# An antibody Fv against a HypC/HybG/HupF family chaperone

The target is a hydrogenase formation chaperone of the HypC/HybG/HupF family, from Gammaproteobacteria, and the sequence here may be only one domain of it. The site is made mostly of strands, with a little adjoining loop, and it mixes charged and hydrophobic side chains.

Target sequence: MCLGIPAKVISILDKENGTALVETGGVRREACVSLLSLQGKSINDLIGEWVLLHVGFAMAIIDQQEALDTLALIASLDGIDANND

Starting Fv: VH: EVQLQESGPSLVKPSQTLSLTCSVTGDSDPGVEYSWIRKFPGNKLEYMGYIFYSGETQYHPSLKSRISITRDTSKNQYYLQLNSVTTEDTATYYCARGTGEYWGQGTSVTVSS VL: DIVLTQSPATLSVTPGDSVSLSCRASQSVFKLLHWYQQKSHESPRLLIKYSDKLESGIPSRFSGSGSGTDFTLSINSVETEDFGMYFCQQDMSFPFTFGGGTKLEIK

The two are predicted to dock like this:
């Protein structure tokens, strides 16, 4: 269940090697998207999609509502631990 | 191909709201972010915020209480609204697309009584 | 906020000289660092994205290098149209920030 973090695909950095720029919570990082099944779509069609990241790899495309719900849950858990560092 | 053009008033009085429009032509890619950036006198650039095609926005923390970035998808226009302006908001305002591959020409705004 | 410190503030050169402009980040931005040129009364123009990727349409005399905190923009054999302001920008962590700029001027 907590195996990955939702991230939005911002752009494709390298189409040949399957590298994308993704964003979660205002922080951007590089991620490998080469493991995703595109089912005949272009890698550029990932732009604007949400993916589930695990250790720098996108493991699945998830729908936006699912991603937002997951991020809201993560944020609420941080609020429960508000005195944590 | 992609062209951006800012429009709006060049003079705004303190405490009023600054409203600017970025008109975009030649861009049909819905997966792109649009940004507002301003350049103060003295060549200091500030990234004010962005809007992604899904409607998600991020605003500079110092502006969050008084900034709004919105989009009209039918007109392919992006809007900046900055409330309660002061003379320190005097700057040239730009809209930009993506990583800054395309910029508007900029619009100079003076906040003065 | 990630602070980008550019040096030198002003660089005076003769056309034909080769120059290097520095941008130092207060914390790692990995390779999410971009270089812009801005001439008087013009909008910024993207030169280099992601530290070392030359933007389409930009002359090959421009190049970039670096990762983490130390970045360099190099201009091999400066031409008269190259004079103006140069800014670095990071988009790794919001708020995204610009450096203070380097003015490249003749002489």
């Amino acid at each position: 269940m907590c195996l990955g973090i939702p991230a939005k695909v911002i752009s494709i950095l390298d189409k040949e090697n399957g590298t994308a720029l993704v964003e979660t919570g205002g922080v951007r990082r590089e991620a490998c998207v080469s493991l995703l099944s595109l089912q005949g779509k272009s890698i550029n069609d990932l732009i604007g999609e949400w993916v589930l990241l695990h250790v720098g790899f996108a493991m699945a495309i998830i729908d936006q509502q699912e991603a937002l719900d997951t991020l809201a849950l993560i944020a609420s858990l941080d609020g429960i631990d508000a005195n944590n560092d | 191909e992609v062209q951006l053009q800012e429009s709006g008033p060049s003079l705004v009085k303190p405490s009023q709201t600054l409203s600017l429009t970025c008109s975009v032509t030649g861009d049909s890619d819905p997966g792109v972010e649009y940004s507002w950036i301003r350049k103060f006198p003295g060549n200091k650039l500030e990234y004010m915020g962005y809007i992604f095609y899904s409607g998600e926005t991020q605003y500079h923390p110092s502006l969050k209480s008084r900034i709004s970035i919105t989009r009209d998808t039918s007109k392919n226009q992006y809007y900046l609204q900055l409330n309660s302006v002061t003379t320190e908001d005097t700057a040239t305002y730009y809209c930009a697309r993506g990583t800054g591959e395309y910029w508007g020409q900029g619009t100079s705004v003076t906040v003065s009584s | 906020d990630i602070v980008l410190t550019q040096s030198p503030a002003t660089l005076s050169v003769t056309p034909g000289d080769s120059v290097s402009l520095s941008c130092r980040a207060s914390q790692s931005v990995f390779k999410l660092l971009h270089w812009y040129q801005q001439k008087s009364h013009e909008s910024p123009r993207l030169l280099i994205k992601y530290s070392d990727k030359l933007e389409s349409g930009i002359p090959s005399r421009f190049s970039g290098s670096g990762s983490g905190t130390d970045f360099t923009l190099s201009i091999n054999s400066v031409e008269t149209e190259d004079f103006g302001m140069y800014f670095c920008q990071q988009d790794m962590s919001f708020p995204f920030t610009f450096g203070g700029g380097t003015k490249l001027e003749i002489k």

All structures here are computed, and each effect on binding is a prediction drawn from the modelled interface, with nothing measured. The prefixes H: and L: mark the binder's heavy and light chains, and residues without a prefix belong to the target. Numbering runs sequentially along each chain and follows no antibody scheme. Each candidate carries one mutation and is compared with the reference, the best design up to that point.

## CDR-L3 and target Arg28

Q: Is complex formation with the target favoured or disfavoured by mutating L: aspartate 91 to glutamine?

A: Favoured, by prediction. L:Asp91 forms a salt bridge with target Arg28, whereas the neutral glutamine only grazes that residue. The contacts alone do not explain why giving up a salt bridge helps. One possibility is that Arg28, which also pairs with H:Glu33, gains too little from a second carboxylate to repay the cost of stripping water from it. This candidate becomes the reference.

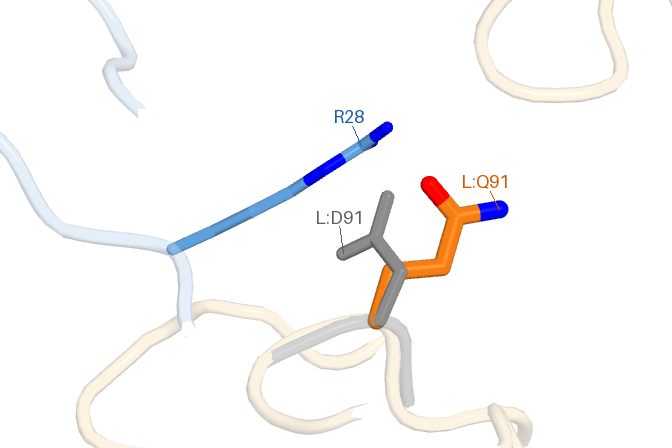
L: aspartate 91 to glutamine beside target Arg28, with the old side chain in gray, the new one in orange and target residues in blue. Each close-up shows one of several predicted models, with close polar atoms joined by dashes; the text follows the consensus of the predictions, so the two can differ.

## CDR-H2 and target Glu23

Q: Does mutating H: tyrosine 50 to phenylalanine make this Fv a weaker binder of the target?

A: Yes, it is predicted to be far weaker. H:Tyr50 hydrogen bonds to target Glu23, and phenylalanine keeps the ring but lacks the hydroxyl. The candidate cannot be placed on the target with any confidence, so its new contacts are unknown. Since only the hydroxyl differs, that group probably matters as a donor to the Glu23 carboxylate. H:Tyr50 stays.

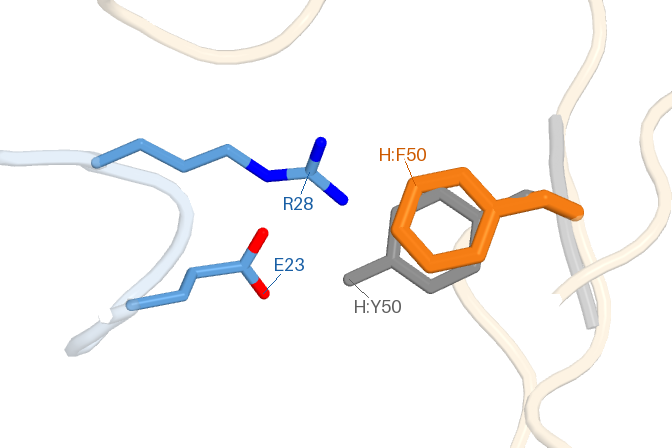
H: tyrosine 50 to phenylalanine, laid onto the earlier design's pose, with target Glu23 and Arg28.

## Around CDR-H1 and CDR-L2

Q: Statement: mutating H: valine 32 to isoleucine would impair recognition of the target. True?

A: Not true; predicted recognition stays about steady. Neither side chain at this CDR-H1 position makes lasting contact with the target. Both are branched and hydrophobic, and the added carbon seems to do little for the interface. The reference keeps valine.

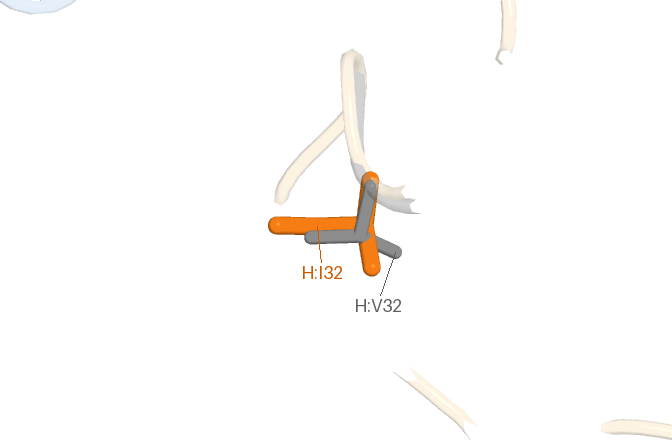
H: valine 32 to isoleucine, with no target residue near enough to be drawn.

Q: Is complex formation favoured or disfavoured by mutating L: glutamate 55 to valine?

A: Neither; predicted formation is essentially unaffected. Replacing a charge with a hydrophobic group is a large chemical change, but this CDR-L2 position has no stable target contact before or after, which probably explains the indifference. The mutation is not kept.

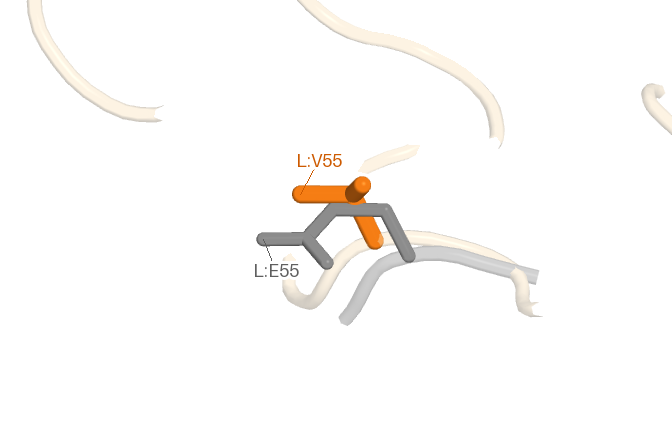
L: glutamate 55 to valine, with no target residue within drawing range.

Q: Does mutating L: tyrosine 50 to phenylalanine weaken binding to the target?

A: No, predicted binding is about unchanged. In CDR-L2, both the tyrosine and the phenylalanine rest against target Leu13, suggesting that the ring supplies this hydrophobic contact. Compare H:Tyr50, where the same substitution removes a hydrogen bond: the value of a hydroxyl appears to depend on its having a partner. The reference retains L:Tyr50.

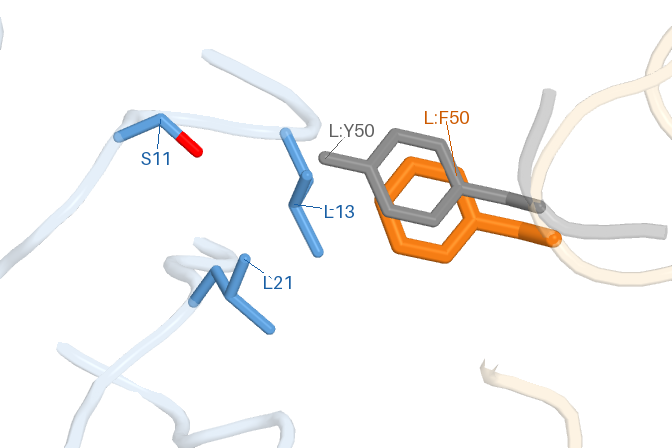
L: tyrosine 50 to phenylalanine, with target Ser11, Leu13 and Leu21.

## Heavy-chain loops along the target strands

Q: Statement: mutating H: glutamate 33 to tyrosine would impair recognition of the target. True?

A: True, predicted recognition is severely impaired. H:Glu33, in CDR-H1, forms a salt bridge with target Arg28, and with tyrosine there the complex has no reliable modelled arrangement. An aromatic ring can stack against arginine in other settings, but here it apparently cannot replace a well-placed carboxylate. Glutamate stays.

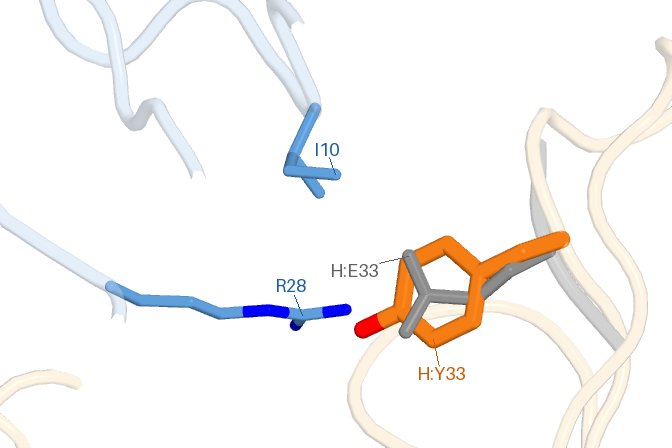
H: glutamate 33 to tyrosine, overlaid on the earlier design's pose, with target Ile10 and Arg28.

Q: Is complex formation favoured or disfavoured by mutating H: glutamate 33 to phenylalanine?

A: Strongly disfavoured, in the prediction. Phenylalanine offers target Arg28 neither a charge nor a polar group, and again the Fv finds no convincing position. Both rings fare badly, which points to the lost salt bridge, though their bulk may also contribute. The reference is unchanged.

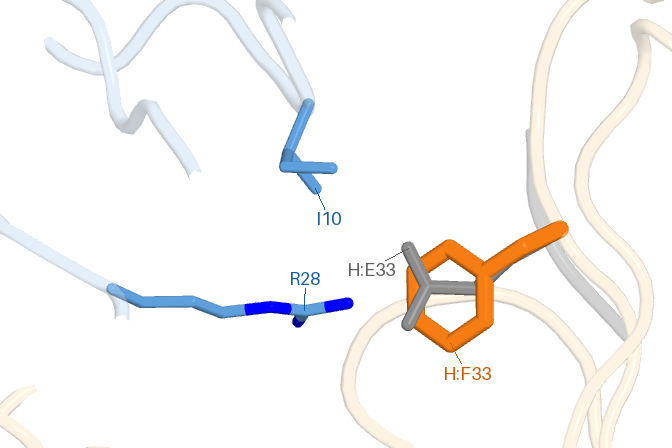
H: glutamate 33 to phenylalanine, overlaid on the earlier design's pose, with target Ile10 and Arg28.

Q: Does mutating H: phenylalanine 52 to glutamate make the Fv a weaker binder?

A: Yes, much weaker by prediction. H:Phe52, in CDR-H2, lies against target Lys8, Ile10 and Gly48, while the glutamate candidate yields no trustworthy complex. A nearby lysine might seem to invite an acid, but Lys8 already pairs with H:Glu56. The likelier need is a broad nonpolar surface over this patch, so the phenylalanine remains.

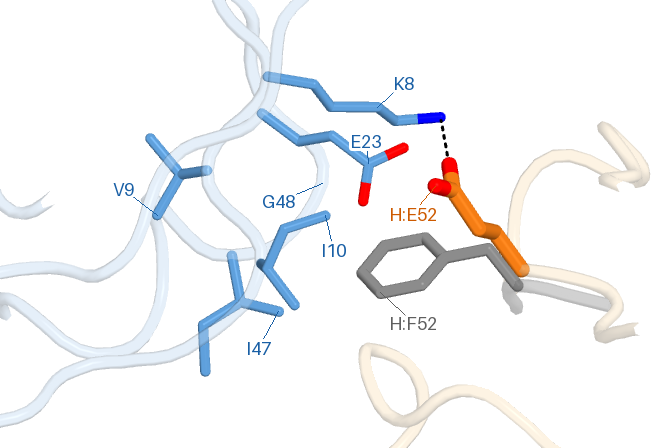
H: phenylalanine 52 to glutamate, with target Lys8, Val9, Ile10, Glu23, Ile47 and Gly48.

Q: Statement: mutating H: glycine 31 to asparagine would impair recognition of the target. True?

A: Not true; recognition is expected to hold roughly steady. This CDR-H1 position only brushes target Ile47, as either glycine or asparagine. There seems to be room for the amide side chain, but it finds no new partner on the target. The reference keeps glycine.

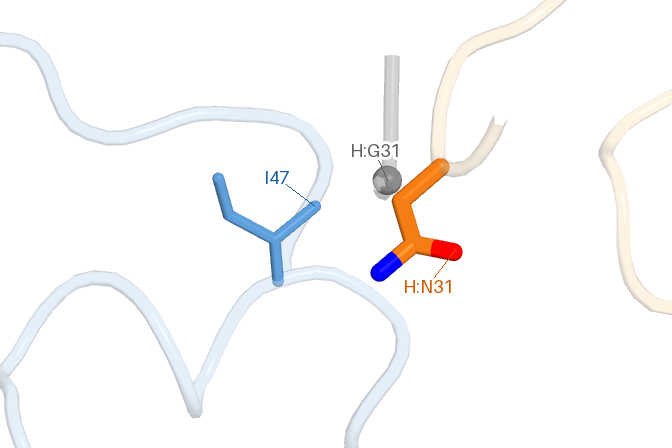
H: glycine 31 to asparagine beside target Ile47.

Q: Is complex formation favoured or disfavoured by mutating H: glutamate 33 to aspartate?

A: Heavily disfavoured, as modelled. Aspartate keeps the negative charge but is one carbon shorter, and the salt-bridged complex with target Arg28 gives way to an uncertain placement. Taken with the two aromatic candidates, this suggests that the position needs both the charge and the reach of glutamate. H:Glu33 is retained.

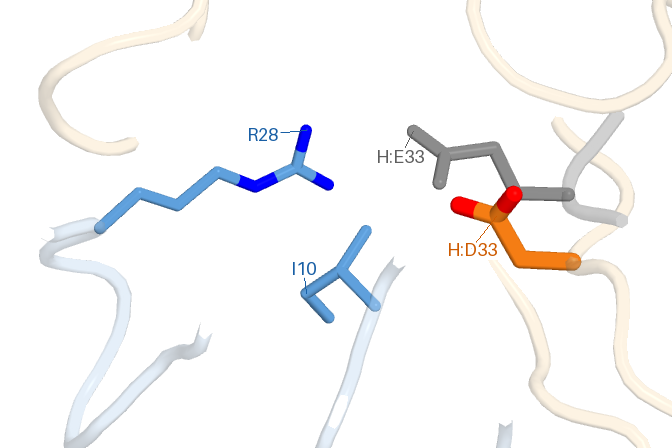
H: glutamate 33 to aspartate, with target Ile10 and Arg28.

## CDR-L3 and the target backbone

Q: Does mutating L: methionine 92 to histidine weaken binding to the target?

A: No, it strengthens predicted binding. The backbone of L:Met92 hydrogen bonds to the backbone of target Arg28. Histidine preserves that bond and adds another to the Arg28 backbone, a job that suits its polar ring better than methionine's largely nonpolar side chain. The added bond may be part of the gain. This candidate, which also carries L:Gln91, becomes the reference.

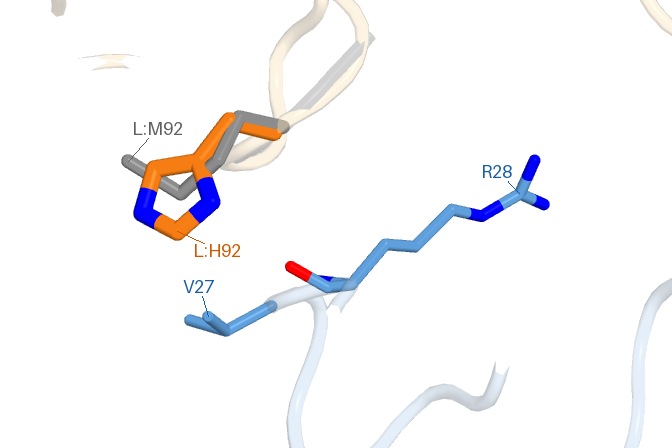
L: methionine 92 to histidine, with target Val27 and Arg28.

## CDR-H2 and the patch around target Ile10

Q: Statement: mutating H: phenylalanine 52 to arginine would impair recognition of the target. True?

A: True, recognition is predicted to suffer. Arginine gains a salt bridge with target Glu23, but it gives up the ring's packing on Lys8, Ile10 and Gly48 and puts positive charge near Lys8 and Arg28. Nearby, H:Glu56 comes close to the like-charged Glu23, and H:Tyr53 loses its packing against Gly48. Both charges do worse than phenylalanine here, consistent with a need for nonpolar cover that a new salt bridge cannot make up for. H:Phe52 stays.

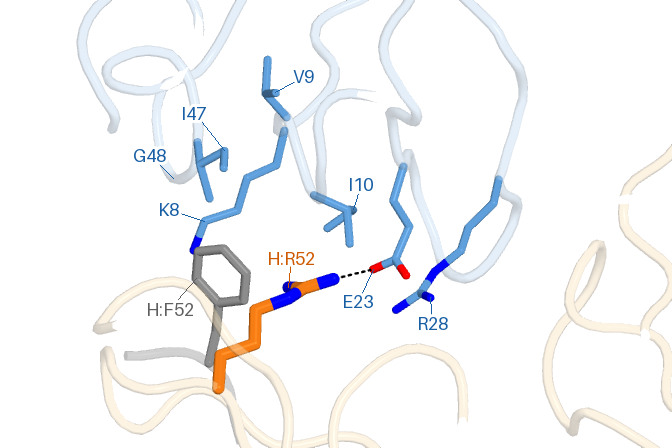
H: phenylalanine 52 to arginine, with target Lys8, Val9, Ile10, Glu23, Arg28, Ile47 and Gly48.

## CDR-L3 along target Gly26 to Arg29

Q: Is complex formation favoured or disfavoured by mutating L: serine 93 to leucine?

A: Favoured, according to the prediction. Serine and leucine both make only glancing contact with target Gly26 and Val27, so the contacts offer no clear explanation. Leucine might suit the nonpolar valine or help settle the loop, but this is conjecture. The candidate becomes the reference, adding L:Leu93 to L:Gln91 and L:His92.

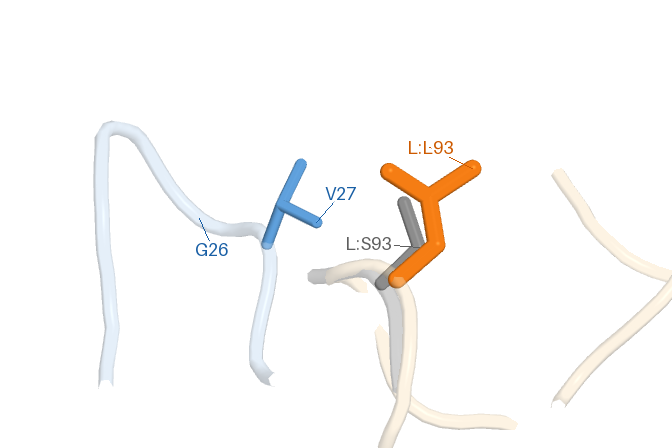
L: serine 93 to leucine, with target Gly26 and Val27.

Q: Does mutating L: phenylalanine 96 to tryptophan make the Fv a weaker binder?

A: No, expected binding is much the same. Either ring sits against target Arg28, and aromatic faces are generally good neighbours for arginine. The larger ring seems to fit without adding anything useful. The reference keeps phenylalanine.

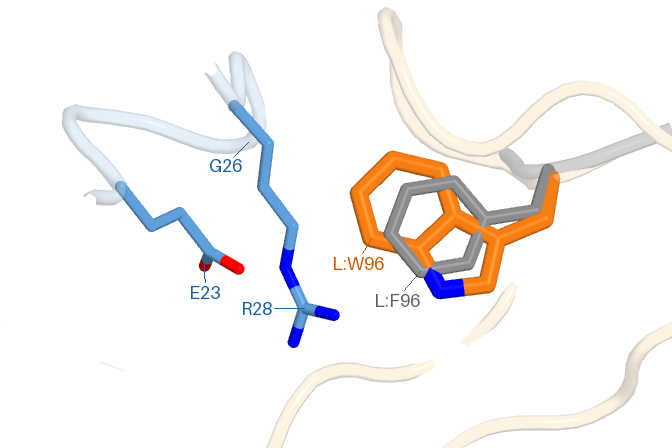
L: phenylalanine 96 to tryptophan, with target Glu23, Gly26 and Arg28.

Q: Statement: mutating L: histidine 92 to glutamine would impair recognition of the target. True?

A: True, predicted recognition is impaired. In the current reference, L:His92 both hydrogen bonds to the backbone of target Arg28 and leans on Arg29. Glutamine keeps the hydrogen bonding but loses the Arg29 contact. Histidine thus outperforms both methionine and glutamine, plausibly because it combines a polar group with a flat ring for packing. It stays.

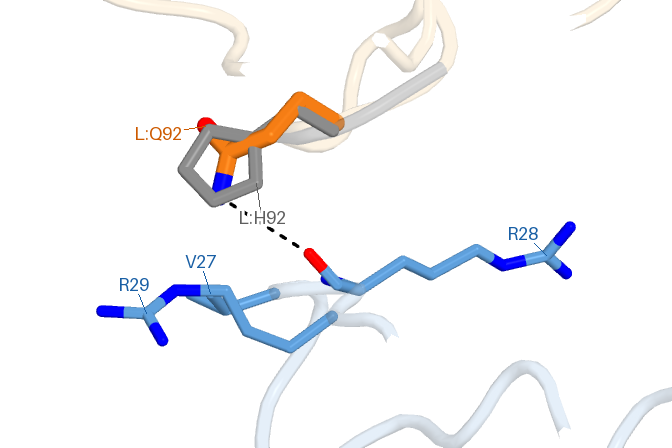
L: histidine 92 to glutamine, with target Val27, Arg28 and Arg29.

## CDR-H1 revisited

Q: With the CDR-L3 mutations in place, is complex formation favoured or disfavoured by mutating H: valine 32 to isoleucine?

A: Neither; predicted formation is again about the same. Valine and isoleucine still make no persistent contact with the target, so the light-chain changes appear to give this position no new role. Valine remains.

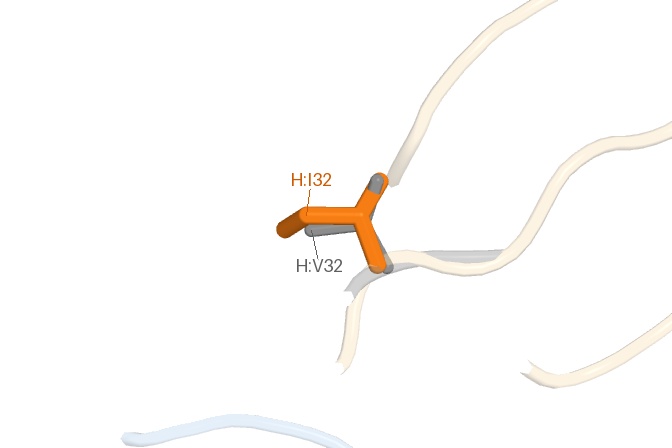
H: valine 32 to isoleucine in the later reference, with no target residue close enough to show.

## What this target wants from a binder

The best design carries three mutations, all in CDR-L3: L: aspartate 91 to glutamine, L: methionine 92 to histidine and L: serine 93 to leucine. Its predicted binding is far better than that of the starting Fv, though confidence in the modelled interface is only moderate.

Final Fv: VH: EVQLQESGPSLVKPSQTLSLTCSVTGDSDPGVEYSWIRKFPGNKLEYMGYIFYSGETQYHPSLKSRISITRDTSKNQYYLQLNSVTTEDTATYYCARGTGEYWGQGTSVTVSS VL: DIVLTQSPATLSVTPGDSVSLSCRASQSVFKLLHWYQQKSHESPRLLIKYSDKLESGIPSRFSGSGSGTDFTLSINSVETEDFGMYFCQQQHLFPFTFGGGTKLEIK

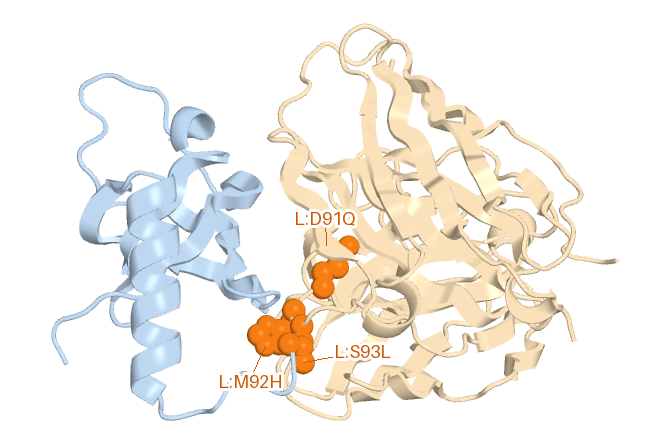
The whole final complex, with the target in pale blue, the binder in pale orange and the side chains that differ from the start as orange spheres.

The predictions favour a binder built around target Arg28. It takes its salt bridge from a full-length glutamate at H:33, packing from L:Leu32 and an aromatic ring at L:96, and neutral glutamine in preference to a second acid at L:91. They also favour histidine at L:92, bonding to the Arg28 backbone and resting on Arg29, and leucine over serine at L:93, for reasons that remain unclear.

Elsewhere, the predictions favour a tyrosine hydroxyl at H:50 for target Glu23 and phenylalanine at H:52 over Lys8, Ile10 and Gly48. Either tyrosine or phenylalanine serves at L:50 against Leu13. The final model also pairs H:Glu56 with Lys8, H:Tyr53 with Ile47 and Gly48, L:Phe30 with Arg29 and L:Phe94 with Gly26, though no candidate tests these positions.

The predictions argue against shortening H:Glu33 or replacing it with a ring, removing the H:Tyr50 hydroxyl, placing either charge at H:52, or trading the L:His92 ring for an amide. They show little to gain from the mutations tried at H:31, H:32 and L:55, which make little or no contact with the target.